An exposed isoleucine marked the middle of the site on the hybrid sensory histidine kinase BarA from Rosistilla. It lay on a helical surface beside an alanine and two methionines, in a nonpolar patch bordered by charged residues. An antibody Fv directed at this patch was mutated by a script, and each variant was compared with the parent sequence, the best design up to that point. All structures and binding effects described here were predicted by computation, and none was measured.

The target sequence, which may be a single domain of the protein: MNEEHSLRFANALKRLSGDAELLTAMASIVSDDAPEIVTELETQLQAGDTTAIVAAAHKLKGMCSTFEEGHPVSLLEDVIHSARGGAVDEARITYSRCAPEIHELLQEIANLRDG

The starting Fv: VH: EVQLVESGAEVKKPGSSVKVSCKASGGIFSGFIISWVRQAPGQGLEWMGRILIILDLTRYAQKFQGRVTITADESTSTAYMELSSLRSEDTAVYYCAREGFSGDFFYFAYWGQGTTVTVSS VL: QSALTQPASVSGSLGQSVTISCTGTSSDVGGYSGVSWYQQHPGKAPNLMIYDTNRASGVSNRFSGSKSGNTASLTISGLQAEDEADYYCSSDPRSGVYVFGGGTKLTVL

Predicted complex (target, then binder):
């Protein structure tokens, strides 16, 4: 993990008690698994299936939460709450506001891999 | 040093389920990646799935998707593998393994002693 | 459905060297995965011997791993009776799915 990545994820590394190898292993696994979950969330937001929206958003939030506690990951909590309340259009709007930054975060996570 | 102790042998009827436990010690359990691997009598090793415990993130081999559930209990440092709708071909020794990792390269560094599950009528 | 091919058996005499191969069928398409090697005696759990080309802790320097192109190799020099076992290669989970080779039975003559 290079110095630039250490700065971006310094708080994540601190939450793991400095375990850089674990952080890198987590990044590898999240980068492999996250694209399917993002596709599922986006598909279900379009379909309006609130149960499926909640499940996918919760899983995506969980994958990202060690790496980033705040924005944009915190907005996935709002997507979950809106969908649980049946407010599908609110969930769609909230997701559209955070989706580019979620994709950017996932790329930053992928950059933690040795490659 | 990491140690993995599995639950005892089980005899099951077709159609039932089995849940094998894997108690870990010698490390920080939440940071473990635990895989499950089985071996039928006289056969090779077959990977079933894994859990990244800190994220509760599972992945299953396609062959077992829908029948296998892998979980972990951090309070007891124990991982579990449950296999449902058992058939005679599920007769095997079931191993848990703690994965080692270096960058994005993963391998099975430590193994449990194995749990024999026999499925017979 | 294994993507890794091993010979079913290999034999050698005490003191000789043997090499067990592990060939990927689509490794160029599957990326740059490393291979790990496991020894299994009858009735026992597998034991990690080599990860990529590194020996696991406590493994004799008689065991070495190498790779070239789509083939990984485990070489055992100075064969001893205790080396008689089954040997498995495994690819890393680059796609999140592990694959084992079919296994190679080593007989020490």
């Amino acid at each position: 993990m290079n110095e630039e990545h250490s700065l971006r994820f310094a708080n994540a590394l601190k939450r793991l008690s400095g375990d850089a190898e674990l952080l890198t292993a987590m990044a590898s696994i999240v980068s492999d698994d996250a694209p399917e979950i993002v596709t599922e969330l986006e598909t279900q937001l379009q379909a309006g299936d609130t149960t499926a929206i909640v499940a996918a958003a919760h899983k995506l939030k969980g994958m990202c939460s060690t790496f980033e506690e705040g924005h944009p990951v915190s907005l996935l909590e709002d997507v979950i709450h809106s969908a649980r309340g049946g407010a599908v259009d609110e969930a769609r709007i909230t997701y559209s506001r955070c989706a580019p930054e979620i994709h950017e975060l996932l790329q930053e996570i992928a950059n933690l891999r040795d490659g | 040093e990491v140690q993995l102790v599995e639950s005892g042998a089980e005899v099951k009827k077709p159609g039932s389920s089995v849940k094998v436990s894997c108690k870990a010690s010698g490390g920080i359990f939440s940071g473990f990646i635990i895989s499950w691997v089985r071996q039928a009598p006289g056969q090779g090793l077959e990977w079933m799935g894994r859990i990244l415990i800190i994220l509760d993130l599972t992945r299953y081999a396609q062959k077992f998707q829908g029948r296998v559930t892998i979980t972990a209990d951090e309070s007891t440092s124990t991982a579990y593998m449950e296999l449902s709708s058992l058939r005679s071909e599920d007769t095997a020794v079931y191993y848990c393994a703690r994965e080692g990792f270096s960058g994005d390269f993963f391998y099975f560094a430590y193994w449990g002693q194995g749990t024999t599950v026999t499925v017979s009528s | 459905q294994s993507a890794l091919t091993q010979p079913a058996s290999v034999s050698g005499s005490l003191g000789q060297s043997v090499t067990i191969s592990c060939t990927g069928t689509s490794s160029d398409v599957g990326g740059y995965s490393g291979v790990s090697w496991y020894q299994q005696h009858p009735g026992k759990a597998p034991n990690l011997m080599i990860y990529d080309t590194n020996r696991a802790s406590g493994v004799s320097n008689r065991f070495s791993g190498s790779k070239s192109g789509n083939t990984a190799s485990l070489t055992i020099s100075g064969l001893q009776a205790e080396d008689e076992a089954d040997y498995y290669c495994s690819s890393d989970p680059r796609s999140g799915v592990y694959v084992f080779g079919g296994g190679t039975k080593l007989t020490v003559l």

The prefixes H: and L: mark the antibody's heavy and light chains, and unprefixed residues belong to the target. Numbering runs sequentially along each chain and follows no antibody scheme.

In the starting model, the central Ile29 was surrounded by H:Ile33, H:Arg50, H:Leu52 and H:Phe106. The CDR-H2 loop covered Met26 and Met63 with aliphatic side chains, while H:Phe101 of CDR-H3 lay across Glu21, Leu22 and Ala25. Salt bridges joined H:Arg59 to Asp33 and H:Asp104 to Arg113.

The first variant combined H:leucine 52 to phenylalanine, H:phenylalanine 101 to isoleucine, H:glycine 103 to leucine and H:phenylalanine 106 to leucine. The model predicted severely impaired binding. In the parent sequence, H:Leu52 had rested on Met26 and Ile29, the two phenylalanines had covered the helix from Glu21 to Ile29, and H:Gly103 had grazed Thr24 and Ala25. The variant could not be placed reliably on the target. Reshaping so much of a fitted surface may have spoiled its complementarity, but no single mutation could be blamed.

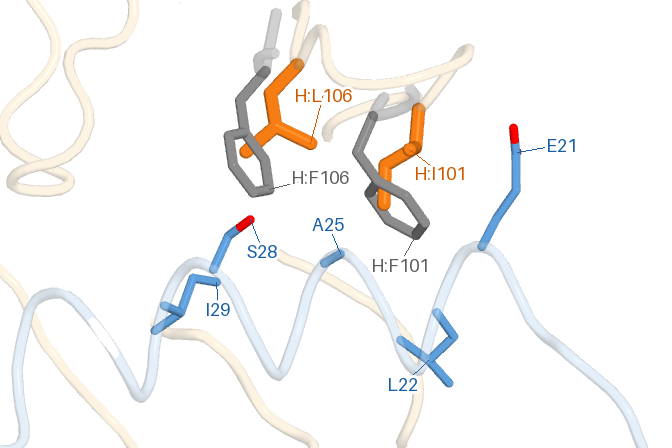
H:Phe101 to isoleucine and H:Phe106 to leucine are laid onto the earlier pose near Glu21, Leu22, Ala25, Ser28 and Ile29, with old side chains gray, new ones orange and target residues blue. Throughout, dashed lines are the polar contacts of just the one model drawn; the discussion ignores those that don't recur across predictions.

For H:tyrosine 107 to phenylalanine with L:valine 29 to isoleucine, the model expected binding to hold about level. These positions, in CDR-H3 and CDR-L1, made no lasting contact with the target before or after these conservative changes. The parent sequence was retained.

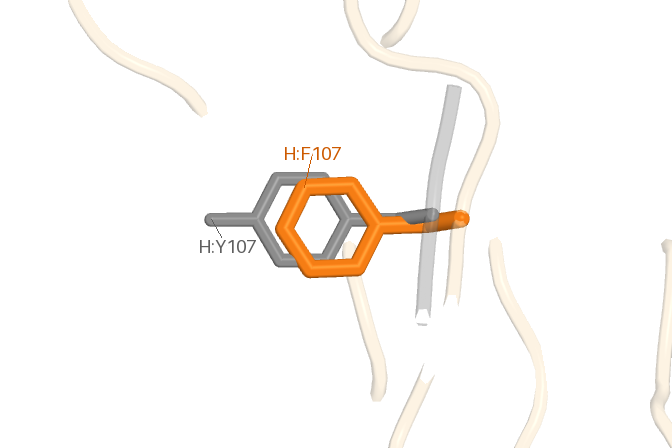
H:Tyr107 to phenylalanine is shown, with no target residue near enough to draw.

In the computation, H:arginine 59 to tryptophan appeared to compromise binding badly. The arginine, in CDR-H2, had paired with Asp33, and the variant had no dependable binding mode. A bulky, neutral indole cannot balance a carboxylate's charge, so loss of the salt bridge was a likely cause.

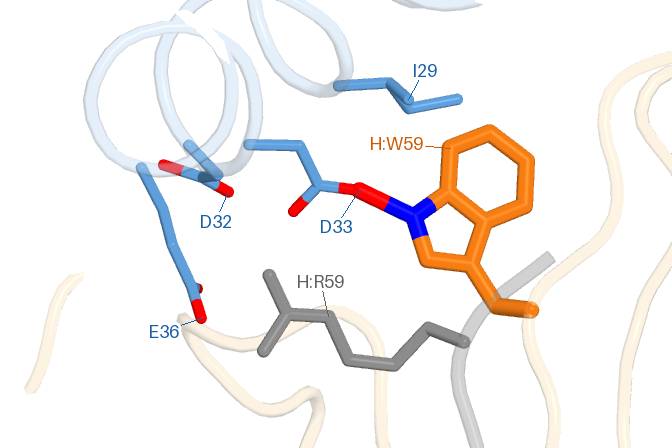
H:Arg59 to tryptophan is shown beside Ile29, Asp32, Asp33 and Glu36.

With H:glycine 31 to isoleucine, predicted affinity sank far below that of the parent sequence. This CDR-H1 glycine had only brushed Leu22, and the model found no convincing complex once it was replaced. Isoleucine branches next to the backbone and may have fitted the loop poorly, although there were no new contacts by which to judge.

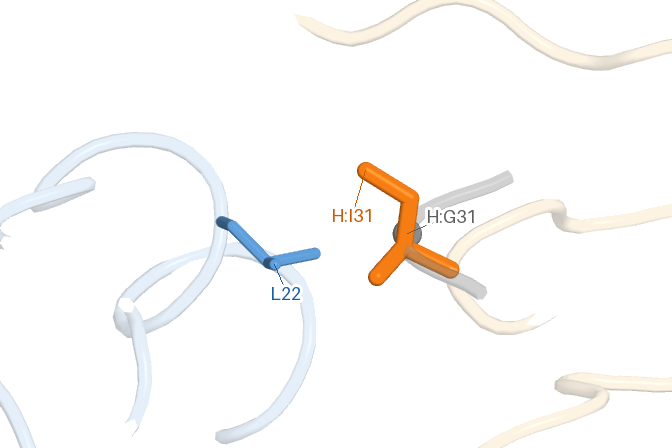
H:Gly31 to isoleucine is shown next to Leu22.

The prediction for H:phenylalanine 101 to histidine was greatly impaired binding. Histidine still lay against Glu21 and Ala25 but lost the contact with Leu22. The smaller, more polar ring was probably a poorer cover for this largely nonpolar stretch of helix.

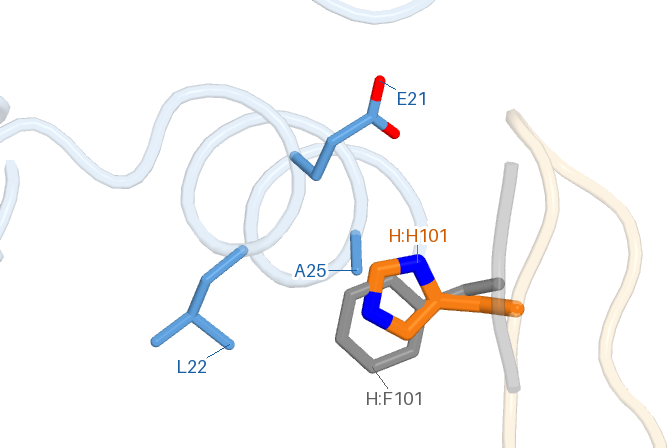
H:Phe101 to histidine is shown against Glu21, Leu22 and Ala25.

For H:leucine 52 to phenylalanine, H:phenylalanine 101 to tryptophan, H:glycine 103 to valine and L:proline 93 to lysine together, the model expected binding to fall steeply. All three heavy-chain mutations added bulk where the antibody already met the target, whereas the CDR-L3 proline had made no stable contact. Crowding was plausible, but the variant's position was too uncertain to show it.

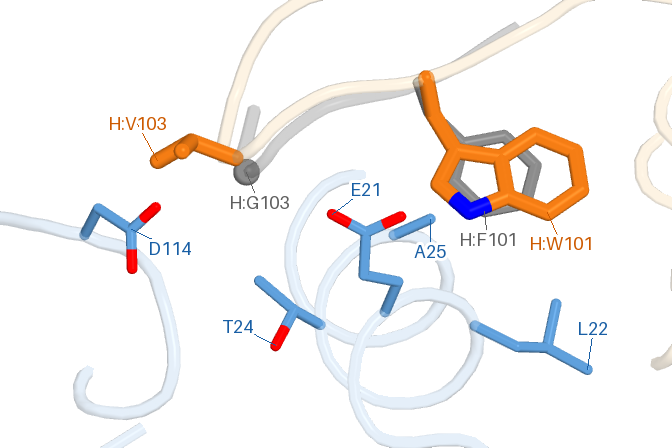
H:Phe101 to tryptophan and H:Gly103 to valine are laid onto the earlier pose near Glu21, Leu22, Thr24 and Ala25.

According to the model, H:glycine 31 to histidine with L:glycine 96 to alanine appeared to boost binding. H:His31 settled against Leu22, which glycine had scarcely reached, while L:Ala96 in CDR-L3 gave up a faint contact with Asp32. The new packing suggested that histidine was responsible, though neither mutation was tested alone. Position 31 evidently had room for a side chain, so isoleucine's difficulty may have been its shape. This variant became the parent sequence.

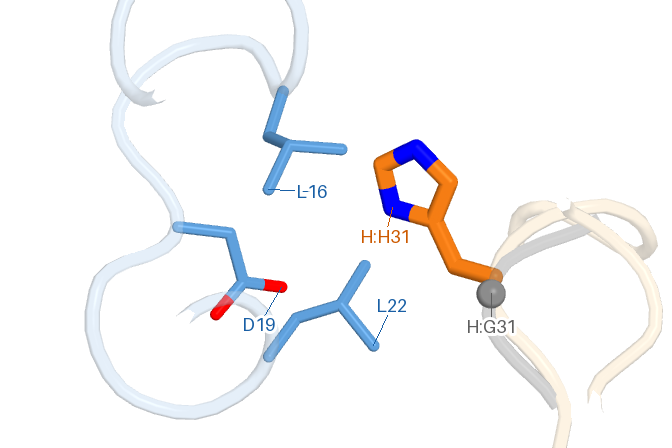
H:Gly31 to histidine is shown with Leu16, Asp19 and Leu22.

The next variant carried H:arginine 59 to glycine, H:phenylalanine 101 to tyrosine, H:serine 102 to tyrosine and H:phenylalanine 106 to methionine. Its computed affinity dropped far below that of the parent sequence. The Asp33 salt bridge vanished, and the antibody adopted a different pose, with H:Tyr101 hydrogen-bonded to Glu101 and the backbone of Arg97, H:Met106 against Arg97, and H:Tyr102 free of lasting contact. These new interactions apparently did not make up for those left behind.

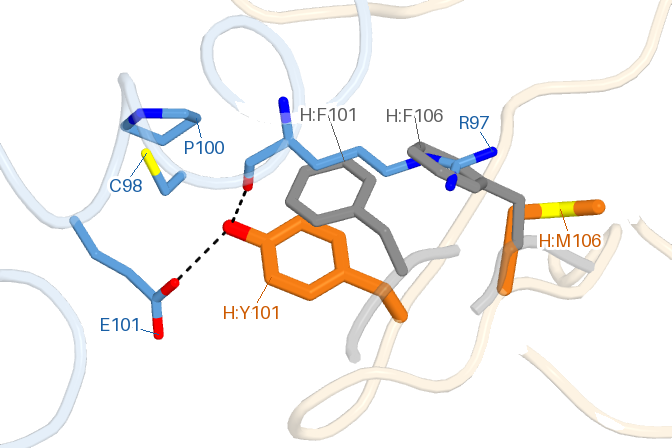
H:Phe101 to tyrosine and H:Phe106 to methionine are shown near Arg97, Cys98, Pro100 and Glu101, with the old binder laid onto the new pose.

For H:serine 102 to threonine, the model predicted improved binding. The serine had lightly touched Glu21 and the threonine made no persistent contact, so the contacts did not explain the gain. The added methyl group may have steadied CDR-H3. The mutation was carried forward.

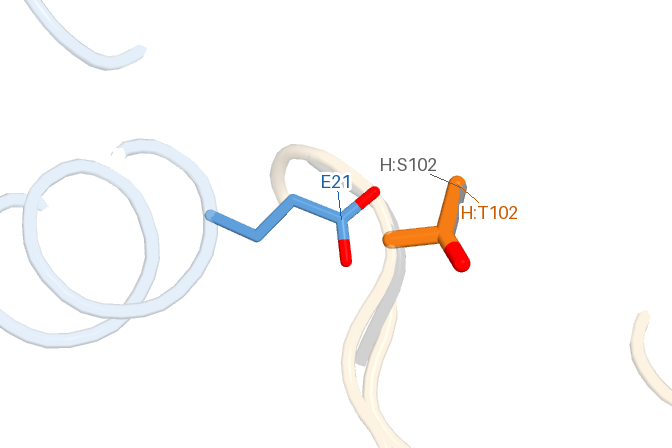
H:Ser102 to threonine is shown near Glu21.

For H:histidine 31 to leucine, H:aspartate 104 to asparagine, H:alanine 109 to arginine and L:arginine 94 to glycine, binding was expected to fall sharply. H:Asp104 had held a hydrogen bond to Ser28 and a salt bridge to Arg113, but the neutral asparagine merely leaned on Arg113. H:Leu31 kept the Leu22 contact, and position H:109 stayed clear of the target. L:Gly94 removed a positive charge from near Arg113 and skimmed Asp32. Loss of the aspartate's interactions was the likeliest cause, though it was not isolated.

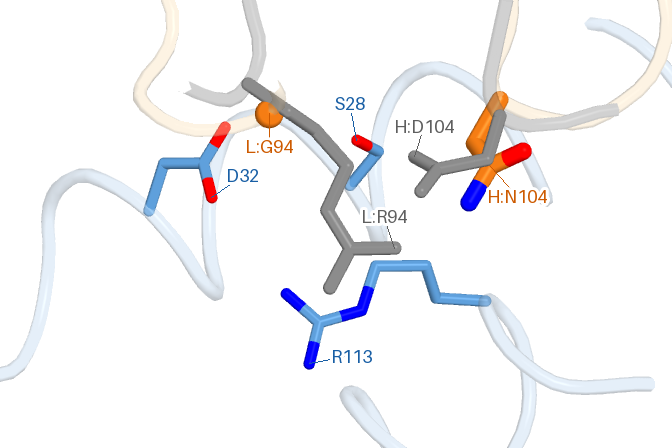
H:Asp104 to asparagine and L:Arg94 to glycine are shown with Ser28, Asp32 and Arg113.

As modelled, the combination of H:glycine 103 to aspartate, L:valine 29 to isoleucine, L:serine 33 to asparagine and L:proline 93 to leucine appeared to strengthen binding. None of the new side chains engaged the target steadily, but contacts shifted elsewhere. H:His31 gained a hydrogen bond to Asp19, H:Arg50 a salt bridge to Asp33, and H:Arg59 another to Glu36. L:Arg94 no longer lay near the like charge of Arg113, and H:Phe101 left Glu21 and Leu22 to rest on Thr24, Ala25 and Ser28. The mutations seemed to act indirectly, perhaps by adjusting how the loops sat, and all four entered the parent sequence.

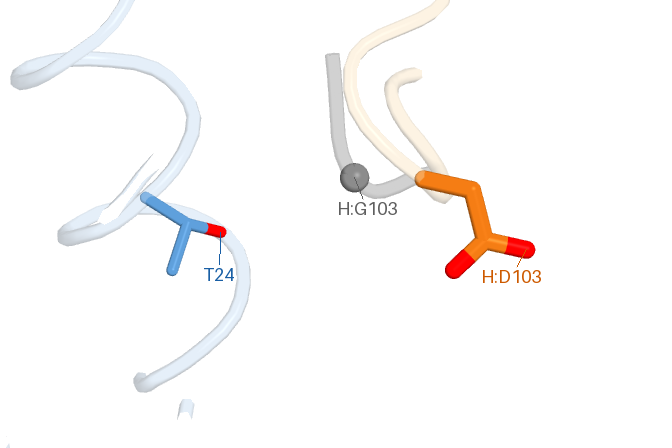
H:Gly103 to aspartate is shown near Thr24.

With H:isoleucine 33 to glutamine, predicted affinity fell far below that of the parent sequence. By then this CDR-H1 isoleucine only grazed Ala25 and Ile29, and glutamine kept just the slight touch on Ile29. So small a change in contacts hardly explained the loss. A polar amide may have been costly to bury beside the nonpolar patch, or isoleucine may have supported neighboring loops.

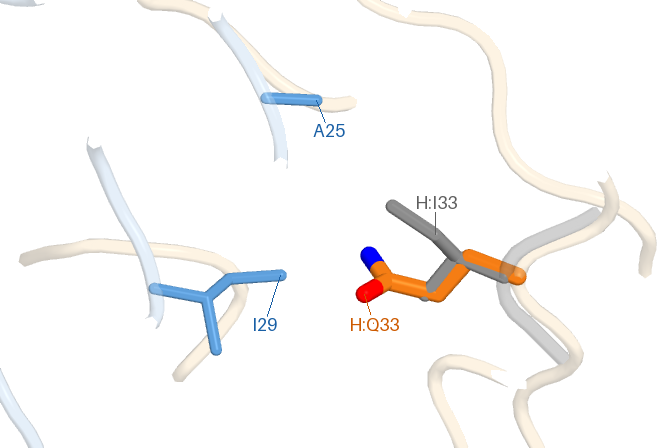
H:Ile33 to glutamine is shown with Ala25 and Ile29.

The model's result for H:arginine 59 to phenylalanine was severely impaired binding. The ring packed against the target's Ile29, Asp33, Lys59 and Met63, and H:Ile54 gained contacts with Leu16 and Leu22. However, the salt bridges from H:Arg59 to Asp33 and Glu36 disappeared, as did that from H:Arg50 to Asp33. Together with the tryptophan result, this suggested that aromatic packing could not replace positive charge at this acidic edge.

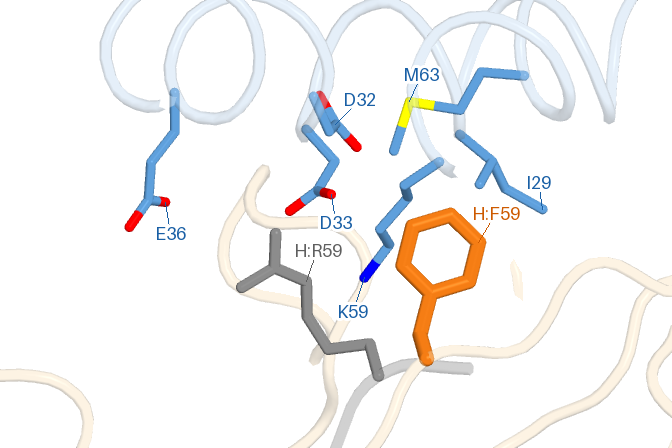
H:Arg59 to phenylalanine is shown among the target's Ile29, Asp33, Glu36, Lys59 and Met63.

For H:histidine 31 to glycine, H:phenylalanine 101 to tyrosine, H:threonine 102 to serine and H:phenylalanine 105 to leucine, the model expected binding to fall. Glycine surrendered the histidine's packing on Leu16, Asp19 and Leu22 and its hydrogen bond to Asp19, and H:Asp104 lost its salt bridge to Arg113. H:Tyr101 preserved the phenylalanine's contacts, while H:102 and H:105 remained off the target. Undoing two earlier mutations probably contributed, but the effects could not be separated.

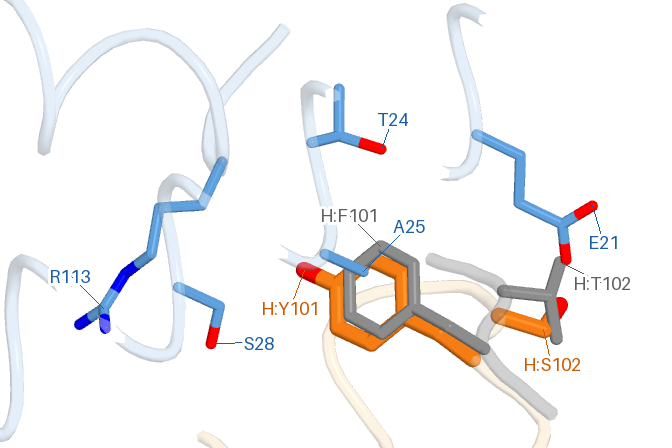
H:Phe101 to tyrosine and H:Thr102 to serine are shown with Glu21, Thr24, Ala25, Ser28 and Arg113.

In the prediction, H:leucine 55 to serine with H:phenylalanine 101 to histidine appeared to weaken binding. The leucine had covered Met26 and Met63, whereas serine only brushed Gly62 and Thr66. H:His101 kept Ala25 but traded Thr24 and Ser28 for packing on Glu21 and a hydrogen bond to its backbone. H:Arg50 also slipped off Ile29. Both mutations made a nonpolar contact residue more polar, and either could have contributed.

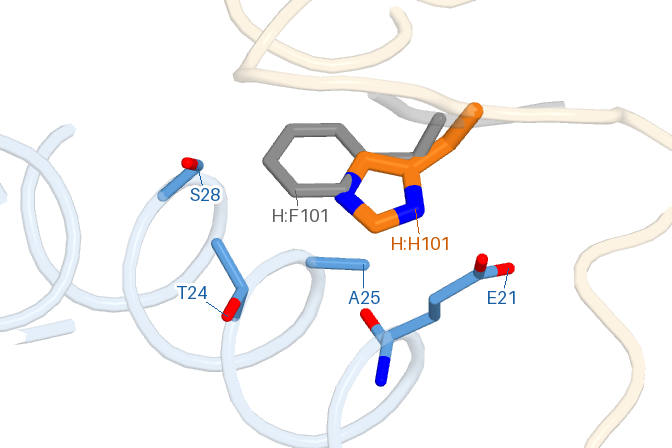
H:Phe101 to histidine is shown with Glu21, Thr24, Ala25 and Ser28.

The best design overall thus carried H:His31, H:Thr102, H:Asp103, L:Ile29, L:Asn33, L:Leu93 and L:Ala96. It was predicted to bind far better than the starting Fv, and its interface was modelled with confidence.

Its sequence: VH: EVQLVESGAEVKKPGSSVKVSCKASGGIFSHFIISWVRQAPGQGLEWMGRILIILDLTRYAQKFQGRVTITADESTSTAYMELSSLRSEDTAVYYCAREGFTDDFFYFAYWGQGTTVTVSS VL: QSALTQPASVSGSLGQSVTISCTGTSSDIGGYNGVSWYQQHPGKAPNLMIYDTNRASGVSNRFSGSKSGNTASLTISGLQAEDEADYYCSSDLRSAVYVFGGGTKLTVL

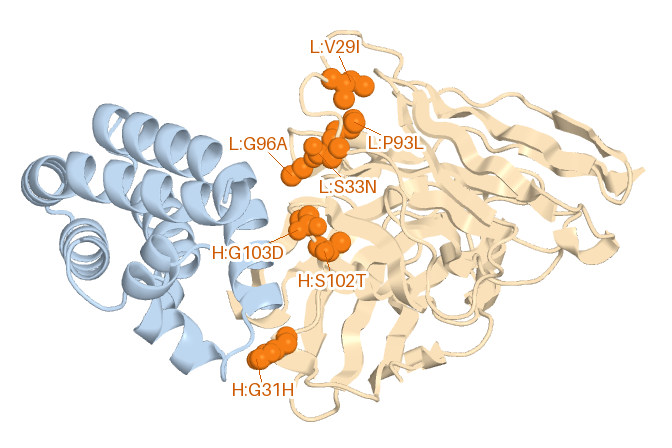
The whole final complex is shown with the target pale blue, the binder pale orange and the side chains that differ from the start as orange spheres.

Taken together, the predictions favored a nonpolar center with matched charges around it, supplied mostly by the heavy chain. Aliphatic side chains at H:52, H:54, H:55 and H:57 covered Met26, Ile29 and Met63, and phenylalanines at H:101 and H:106 lay along the helix around Ala25 and Ser28. At the border, the favored design set arginines at H:50 and H:59 against the acidic Asp33 and Glu36, aspartate at H:104 against Ser28 and Arg113, and histidine at H:31 against Leu16, Asp19 and Leu22. Isoleucine at H:33 and threonine at H:102 were preferred despite little or no direct contact. The light chain added packing from L:Ala96 on Asp32, but left L:Asp92 near that same negative charge.

The predictions argued against aromatic replacements for H:Arg59, histidine at H:101, glutamine at H:33 and isoleucine at H:31. Less directly, because the mutations came in groups, they also argued against neutralizing H:Asp104, making H:55 polar, or resizing several central side chains at once.